# Design review: an antibody Fv against the TRIM33 bromodomain

Target, the bromodomain of human E3 ubiquitin-protein ligase TRIM33: GLSPVDQRKCERLLLYLYCHELSIEFQEPVPASIPNYYKIIKKPMDLSTVKKKLQKKHSQHYQIPDDFVADVRLIFKNCERFNEMMKVVQVYADTQEINLKADSEVAQAGKAVALYFEDKLTEI

Starting Fv, numbered sequentially along each chain: VH: QVQLVQSGAEVKKPGSSVKVSCKASGGSFSLSAISWVRQAPGQGLEYLGYIAPARGTPNYNEKFKGRVTITADKSTSTAYMELSSLRSEDTAVYYCARRDYLLDSDGPSRLVWGQGTMVTVSS VL: DVVMTQSPLSLPVTLGQPASISCRSSQSVFEDEIYLPVNWFQQRPGQSPRRLIYKGSNRDSGVPDRFSGSGSGTDFTLKISRVEAEDVGVYYCMQNIFNKYTFGQGTKLEIK

Here is the predicted structure of the unmutated complex.
């Protein structure tokens, strides 16, 4: 498992992410009802899953801090990838403008939270 | 200007369900969270849950053990809260509140409350 | 679960005098004590709640500068520098920790 110092650093970073106002869309798994999400994103990740994996009893409990950081980065990489792929889908299909706007706004929020995370990571 | 208008008061029998609507105007519905809070007569505020409308992701207070369902319809900018298996202690004013997240603004996030919906559960 | 405890529950104040309301969280989250989001709400008689302070110390739009919030760790304070007649109502603190939103019991502010 993580050293006591590394465990506490990861927990603090996770709390910072949860408290960021723009993180709300990344705090739980994306609902299965979202069209095409799980067809496009094969390695889903969210903050609640990261929180569970920080628990020592979890079968995939983090052994090094880099694995925690990789999962957090995966959240935002998935967000970017989904938004990019949905732009392609729009070109070939008559998709509702409201849903595309919502996806773009979530992607912008993800970029902001990702930059916030990288900034906080350098402070530790 | 962001405004929230809730559906009208309801009188319900124990064991039934109620669905309260909250129609939002102004701002970006997808860059918001819609929260539900209730207040029993003479009592304090009690949080029920919220929904992030972009993807319809809800979060619930565990106290309500699956009795509450919160949904949103982006096309009508309306959020809904449904409470099932009603009991007399569910008698309360039910409020929706909207937080608007700001991507490009120097200003604070906005928080606007609906006018409240009185739900009375009596036998 | 986190419990938010307000003190006092009833606060009679003379017009023009200061008022102070305390709120305490039952536990910290992890050892990270730096940024716990605390909101303060005012509910005037017969009205919907209104946010006064967000993120511990930031005044919401349209909130007079006589209202201020402070605090750190588990202890938070709402201050009103000069109480006015329109300040009558119930004041609530609220904390969000991992999507668990918890309100304090409320503090009823009255004019003596």
């Amino acid at each position: 498992g993580l050293s006591p110092v590394d465990q506490r650093k990861c927990e603090r970073l996770l709390l910072y992410l949860y408290c960021h106002e723009l993180s709300i869309e990344f705090q739980e798994p994306v609902p299965a009802s979202i069209p095409n999400y799980y067809k496009i994103i094969k390695k889903p990740m969210d903050l609640s899953t990261v929180k569970k994996k920080l628990q020592k009893k979890h079968s995939q409990h983090y052994q090094i801090p880099d694995d925690f950081v990789a999962d957090v980065r995966l959240i935002f990489k998935n967000c970017e990838r989904f938004n990019e792929m949905m732009k392609v889908v729009q070109v070939y299909a008559d998709t509702q403008e409201i849903n595309l706007k919502a996806d773009s706004e979530v992607a912008q929020a993800g970029k902001a939270v990702a930059l916030y995370f990288e900034d906080k990571l350098t402070e530790i | 200007q962001v405004q929230l208008v809730q559906s009208g008061a309801e009188v319900k029998k124990p064991g039934s369900s109620v669905k309260v609507s909250c129609k939002a105007s102004g701002g970006s519905f997808s860059l918001s969270a819609i929260s539900w809070v209730r207040q029993a007569p003479g009592q304090g505020l009690e949080y029920l849950g919220y929904i992030a409308p972009a993807r319809g992701t809800p979060n619930y207070n565990e106290k309500f053990k699956g009795r509450v369902t919160i949904t949103a319809d982006k096309s009508t900018s309306t959020a809904y809260m449904e409470l099932s298996s009603l009991r007399s202690e569910d008698t309360a004013v039910y409020y929706c509140a909207r937080r608007d997240y700001l991507l490009d603004s120097d200003g604070p996030s906005r928080l606007v409350w609906g006018q409240g919906t009185m739900v009375t559960v009596s036998s | 679960d986190v419990v938010m405890t307000q003190s006092p529950l009833s606060l009679p104040v003379t017009l023009g005098q200061p008022a102070s309301i305390s709120c305490r969280s039952s536990q910290s989250v992890f050892e990270d004590e730096i940024y716990l989001p605390v909101n303060w709400f005012q509910q005037r008689p017969g009205q919907s709640p209104r946010r006064l302070i967000y993120k511990g110390s930031n005044r919401d739009s349209g909130v007079p500068d006589r209202f201020s919030g402070s605090g750190s760790g588990t202890d938070f304070t709402l201050k009103i520098s000069r109480v006015e007649a329109e300040d009558v109502g119930v004041y609530y603190c609220m904390q969000n920790i991992f999507n668990k939103y918890t309100f304090g019991q409320g503090t009823k502010l009255e004019i003596k």

All structures and effects on binding described here were computed, not measured.

## Design 1: H:T57A/H:S109T/L:D32P

In the H:T57A/H:S109T/L:D32P variant, predicted recognition of the target was about equal to that of the starting Fv, which remained the current lead. (H: and L: mark the binder's heavy and light chains; target residues have no prefix.) H:A57 lay against P31 instead of E28, H:T109 kept the hydrogen bond to E21, and L:P32 gave up a marginal contact with R12. Gains elsewhere on the heavy chain may have offset lost light-chain packing.

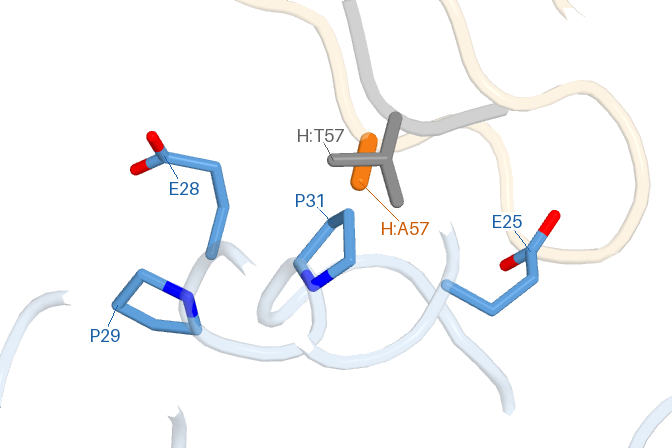
H:T57A is shown with the old side chain in gray, the new one in orange, and target residues E25, E28, P29 and P31 in blue. Each close-up shows one of several predicted models, with close polar atoms joined by dashes; some don't hold up in repeat predictions, and the text doesn't count them.

## Design 2: H:A52W/H:A54V/L:E31K

The H:A52W/H:A54V/L:E31K variant's predicted affinity decreased sharply. H:A52 had rested against I24, H:A54 had grazed E25, A102 and V106, and L:E31 had sat near the like-charged E11. The new complex could not be modelled reliably. Crowding in CDR-H2 was a plausible cause, although no replacement was tested alone.

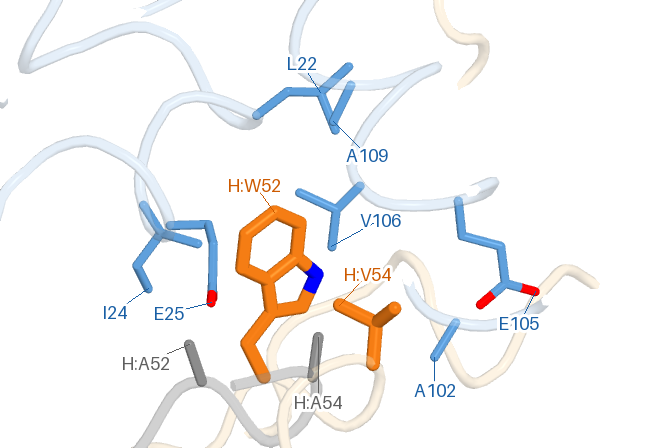
H:A52W/H:A54V is shown with target residues including I24, E25, A102 and V106.

## Design 3: H:S105G

Owing to H:S105G, the modelled complex strengthened slightly, and this design became the current lead. Neither serine nor glycine at this CDR-H3 position held a lasting contact with the target, so contacts did not explain the gain.

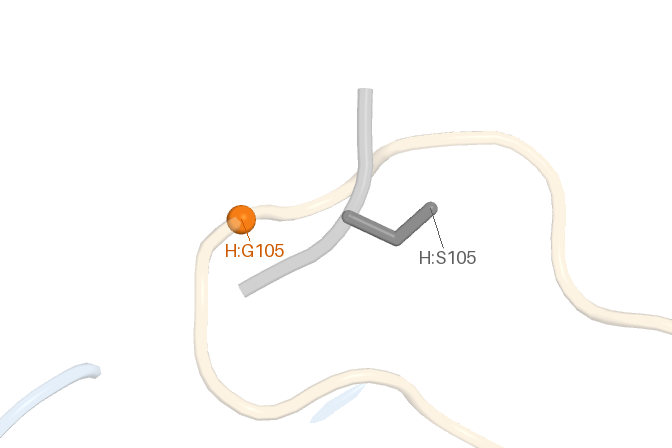
H:S105G is shown with the old binder laid onto the new pose and no target residue close enough to draw.

## Design 4: H:A33I/H:D106G

Here H:A33I/H:D106G was examined. Predicted binding was greatly diminished, and no dependable model of the complex emerged. H:A33 in CDR-H1 had just reached I24, whereas H:D106 had no stable contact. A bulky, branched isoleucine may not have fitted beside I24.

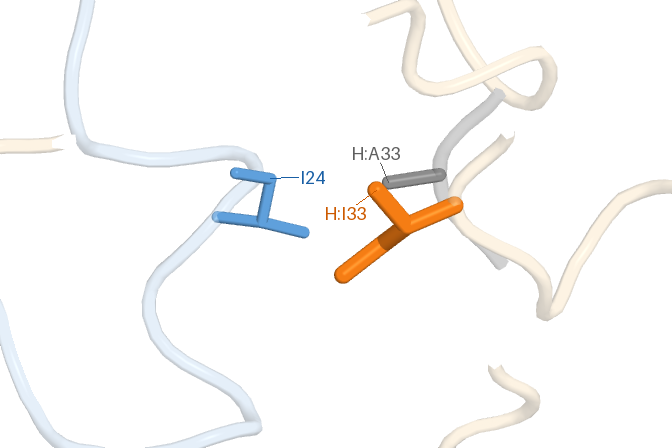
H:A33I is shown with target residue I24.

## Design 5: H:A54G/H:S109A/L:Y35K

The outcome of H:A54G/H:S109A/L:Y35K for predicted engagement was essentially no change, and the current lead stayed. H:G54 preserved the hydrogen bond to E25, which used the binder's backbone and needed no side chain. H:A109 formed a backbone hydrogen bond to E21, which the serine had only brushed. Neither L:Y35 nor L:K35 engaged the target.

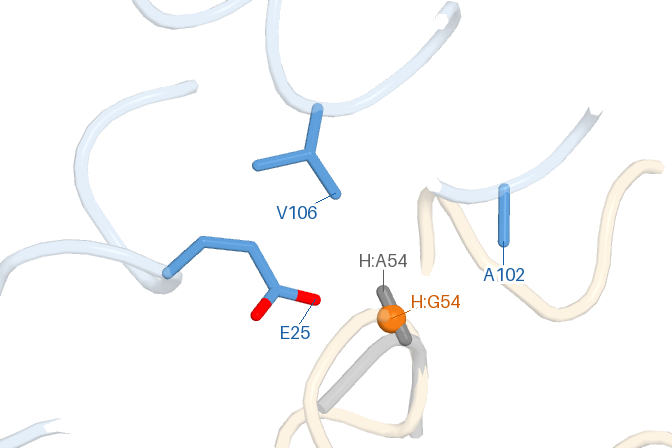
H:A54G is shown with target residues E25, A102 and V106.

## Design 6: H:A54G/H:Y101S/L:P37A

In the H:A54G/H:Y101S/L:P37A variant, predicted recognition was slightly improved, and all three replacements entered the current lead. H:Y101 in CDR-H3 had lain against E21 and I24. The serine contacted E21 and L22 and hydrogen-bonded to the E21 backbone, perhaps because its short side chain placed the hydroxyl better. H:G54 kept its bond to E25, while neighbouring H:R55 left I34 for V106 and added its own backbone bond to E25. Neither L:P37 nor L:A37 made steady contact.

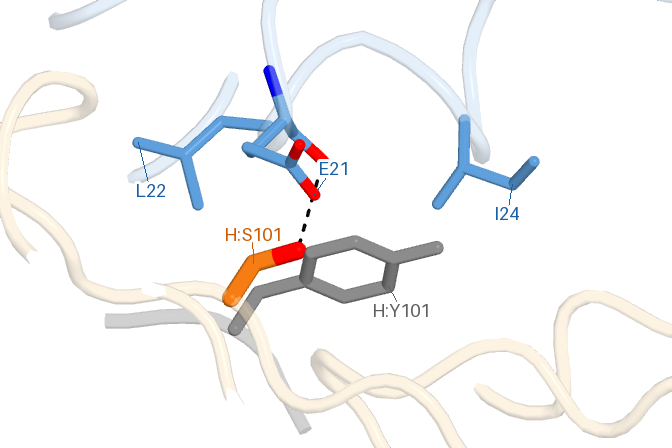
H:Y101S is shown with target residues E21, L22 and I24.

## Design 7: L:N99G

The L:N99G variant's predicted affinity was maintained, and the replacement was not adopted. Glycine in CDR-L3 lost the asparagine's hydrogen bond to Q27 and most of its contact with Y18. New packing of L:L36 against L15 and C19, and of H:N59 against E28, may have compensated.

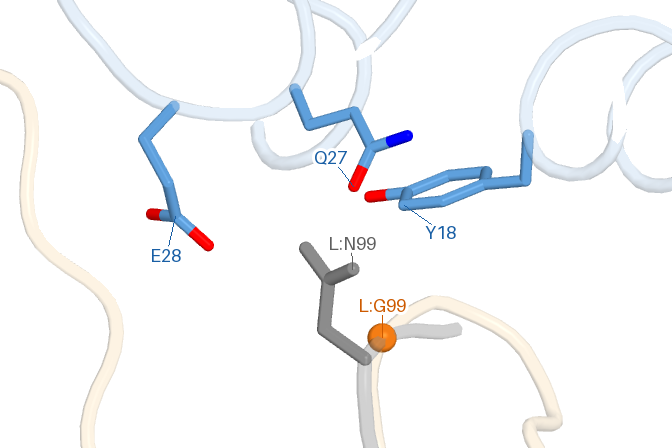
L:N99G is shown with target residues Y18, Q27 and E28.

## Design 8: H:L102T/L:V38I

With H:L102T/L:V38I, the modelled complex stayed about as strong as before, leaving the current lead in place. Leucine and threonine at H:102 both only skimmed L22, and neither residue at L:38 engaged the target, which probably explained the tolerance.

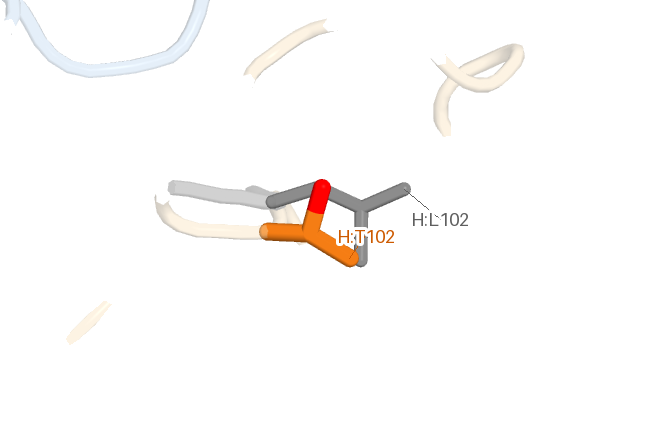
H:L102T is shown with no target residue close enough to draw.

## Design 9: H:L102T/H:D106G

Here H:L102T/H:D106G was examined. Predicted binding was essentially unaffected, and neither replacement was kept. H:102 again stayed at the edge of L22, and H:106 had no partner before or after. This pointed to H:A33I as the likelier cause of the loss in design 4.

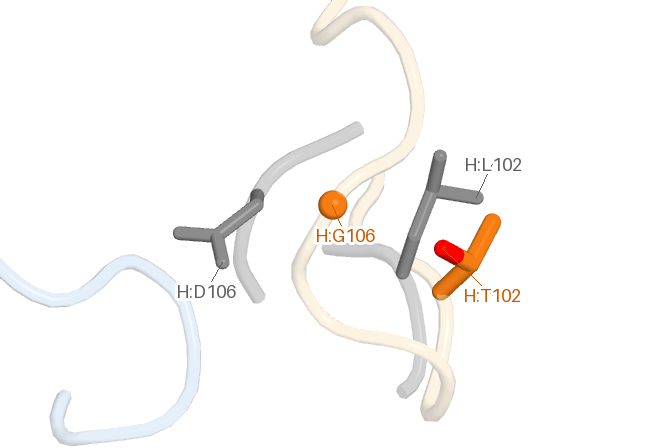
H:L102T/H:D106G is shown with no target residue within drawing range.

## Design 10: H:S28N/H:L31R

The outcome of H:S28N/H:L31R for predicted engagement was a large loss. In CDR-H1, H:N28 retained the hydrogen bond to E105, and H:R31 replaced leucine's packing against E105 with a salt bridge. However, H:Y50 lost its bond to Q27, H:A52 its contact with E25, and H:R55 its contact with V30. Accommodating the long, charged arginine may have displaced CDR-H2.

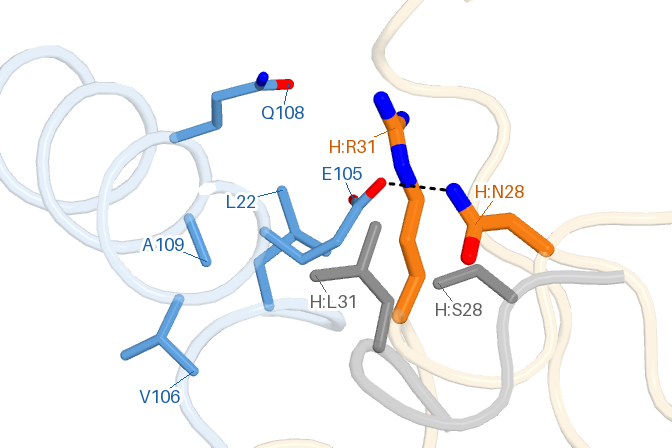
H:S28N/H:L31R is shown with target residues L22, E105, V106, Q108 and A109.

## Design 11: H:S101Y/H:L103D

In the H:S101Y/H:L103D variant, predicted recognition was poorer than in the current lead. The restored tyrosine touched L22 but lacked serine's bond to the E21 backbone. H:L103 had nestled against L22 and Q108, whereas aspartate found no stable partner. A carboxylate probably suited this partly nonpolar patch poorly, although either replacement could have contributed.

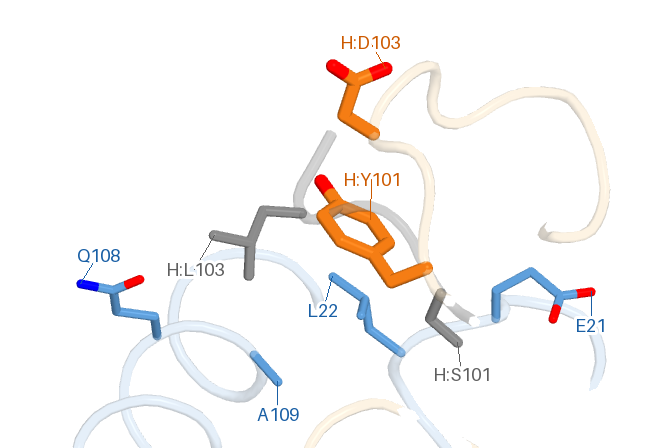
H:S101Y/H:L103D is shown with target residues E21, L22, Q108 and A109.

## Design 12: H:G54A

The H:G54A variant's predicted affinity was maintained, and the current lead kept glycine. Alanine preserved the backbone bond to E25 and added packing there, while H:A52 lost contact with I24 and E25. This neutral reversal suggested that the gain in design 6 owed more to H:Y101S, L:P37A or both.

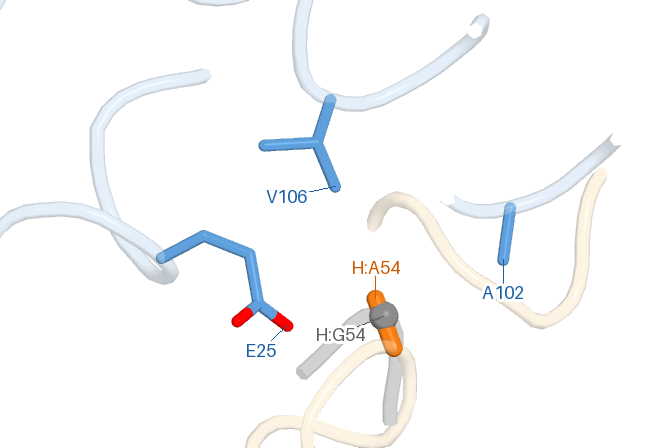
H:G54A is shown with target residues E25, A102 and V106.

## Design 13: H:P53T/H:T57S

Owing to H:P53T/H:T57S, the modelled complex strengthened greatly, and this design became the current lead. H:T57 had leaned on E28 and P31; the smaller serine kept the P31 contact and hydrogen-bonded to the P29 backbone. H:53 only grazed E25 before and after, but removing proline may have let CDR-H2 settle differently. Elsewhere, H:S30 gained a hydrogen bond to E105, H:L31 reached V106, and H:N59 met E28. The contributions of the two replacements could not be separated.

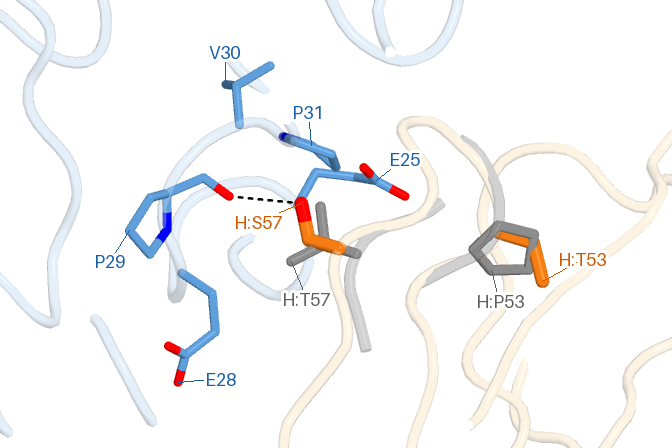
H:P53T/H:T57S is shown with target residues E25, E28, P29, V30 and P31.

## Design 14: H:S30R/H:R99W

Here H:S30R/H:R99W was examined. Predicted binding was greatly diminished. H:R30 exchanged serine's hydrogen bond to E105 for salt bridges with D103 and E105, but also approached the positively charged K101. H:W99 lost arginine's faint contacts with E21 and I24, and H:R55 left V106. Charge repulsion or tryptophan's bulk in CDR-H3 may have outweighed the new bridges.

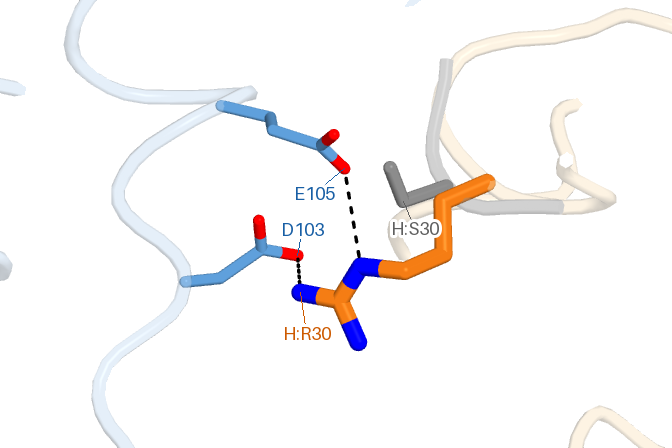
H:S30R is shown with target residues D103 and E105.

## Design 15: L:F30R/L:A37Y

The outcome of L:F30R/L:A37Y for predicted engagement was probably a loss. In CDR-L1, L:R30 traded phenylalanine's packing against E11 for a backbone hydrogen bond to R8. Where alanine had hardly reached C19, L:Y37 pressed against L15 and C19 and bonded to the L15 backbone. The larger ring may have displaced its neighbours, since L:L36 lost Y16 and L:K55 lost its bond to the C19 backbone.

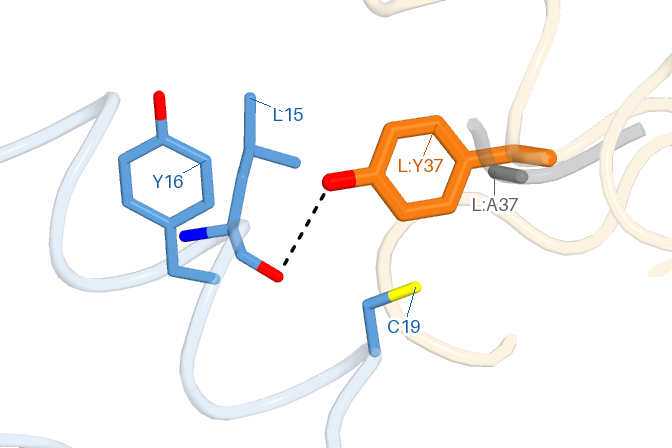
L:A37Y is shown with target residues L15, Y16 and C19.

## Design 16: H:D106G

In the H:D106G variant, predicted recognition about equalled that of the current lead, which was retained. Neither residue contacted the target steadily, and this isolated test further implicated H:A33I in design 4.

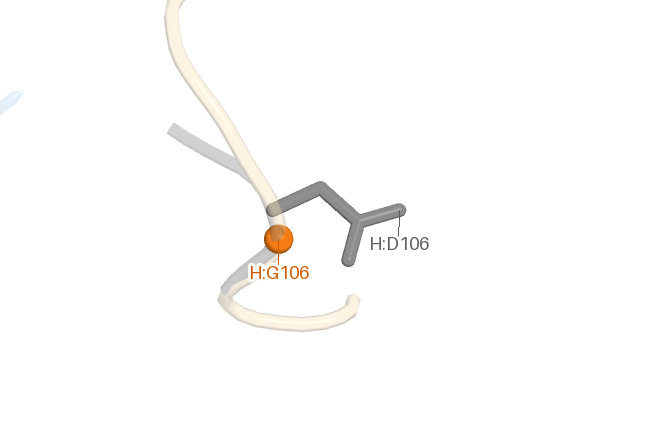
H:D106G is shown with no target residue near enough to draw.

## The final design

Design 13 was the best overall, with far better predicted binding than the starting Fv. It carried H:P53T/H:A54G/H:T57S/H:Y101S/H:S105G/L:P37A, and its interface was modelled with confidence.

Final sequence: VH: QVQLVQSGAEVKKPGSSVKVSCKASGGSFSLSAISWVRQAPGQGLEYLGYIATGRGSPNYNEKFKGRVTITADKSTSTAYMELSSLRSEDTAVYYCARRDSLLDGDGPSRLVWGQGTMVTVSS VL: DVVMTQSPLSLPVTLGQPASISCRSSQSVFEDEIYLAVNWFQQRPGQSPRRLIYKGSNRDSGVPDRFSGSGSGTDFTLKISRVEAEDVGVYYCMQNIFNKYTFGQGTKLEIK

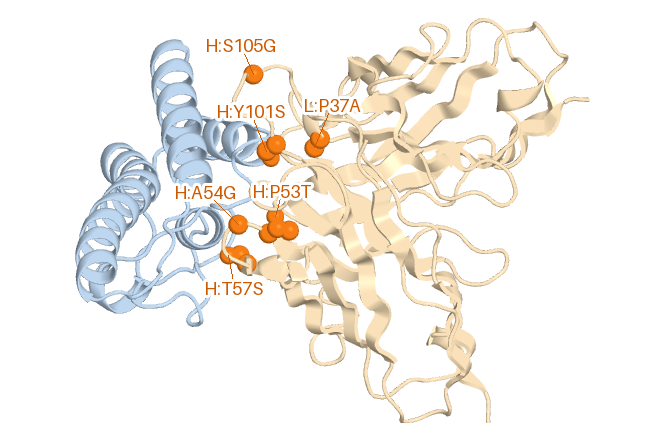
The whole final complex is shown with the target in pale blue, the binder in pale orange, and side chains that differ from the start as orange spheres.

## What this target wants from a binder

The predictions favored small residues at several positions facing the target's E21–P31 loop. Alanines at H:33 and H:52 lay against I24, glycine or alanine at H:54 offered a backbone bond to E25, and serines at H:57 and H:101 bonded to the backbones of P29 and E21. H:Y50 and H:N59 added hydrogen bonds to Q27 and E28. Along the helix bearing E105–A109, the favored arrangement was serine at H:30 with nonpolar leucines at H:31 and H:103.

On the final light chain, acidic L:D32 and L:E33 paired with R12, L:K55 bonded to the C19 backbone, and aromatic L:F98 covered L14, L15, Y18 and K51, although none was tested alone. H:102, H:106, H:109 and L:99 tolerated the replacements tried.

The predictions disfavored designs with bulk at H:33 or H:52, arginine at H:30 or H:31, aspartate at H:103, and probably tyrosine at L:37. Each came with other replacements, so these warnings remained inferences. New salt bridges to E105 did not rescue designs that lost contacts elsewhere, and the largest predicted gain came from modest changes in CDR-H2.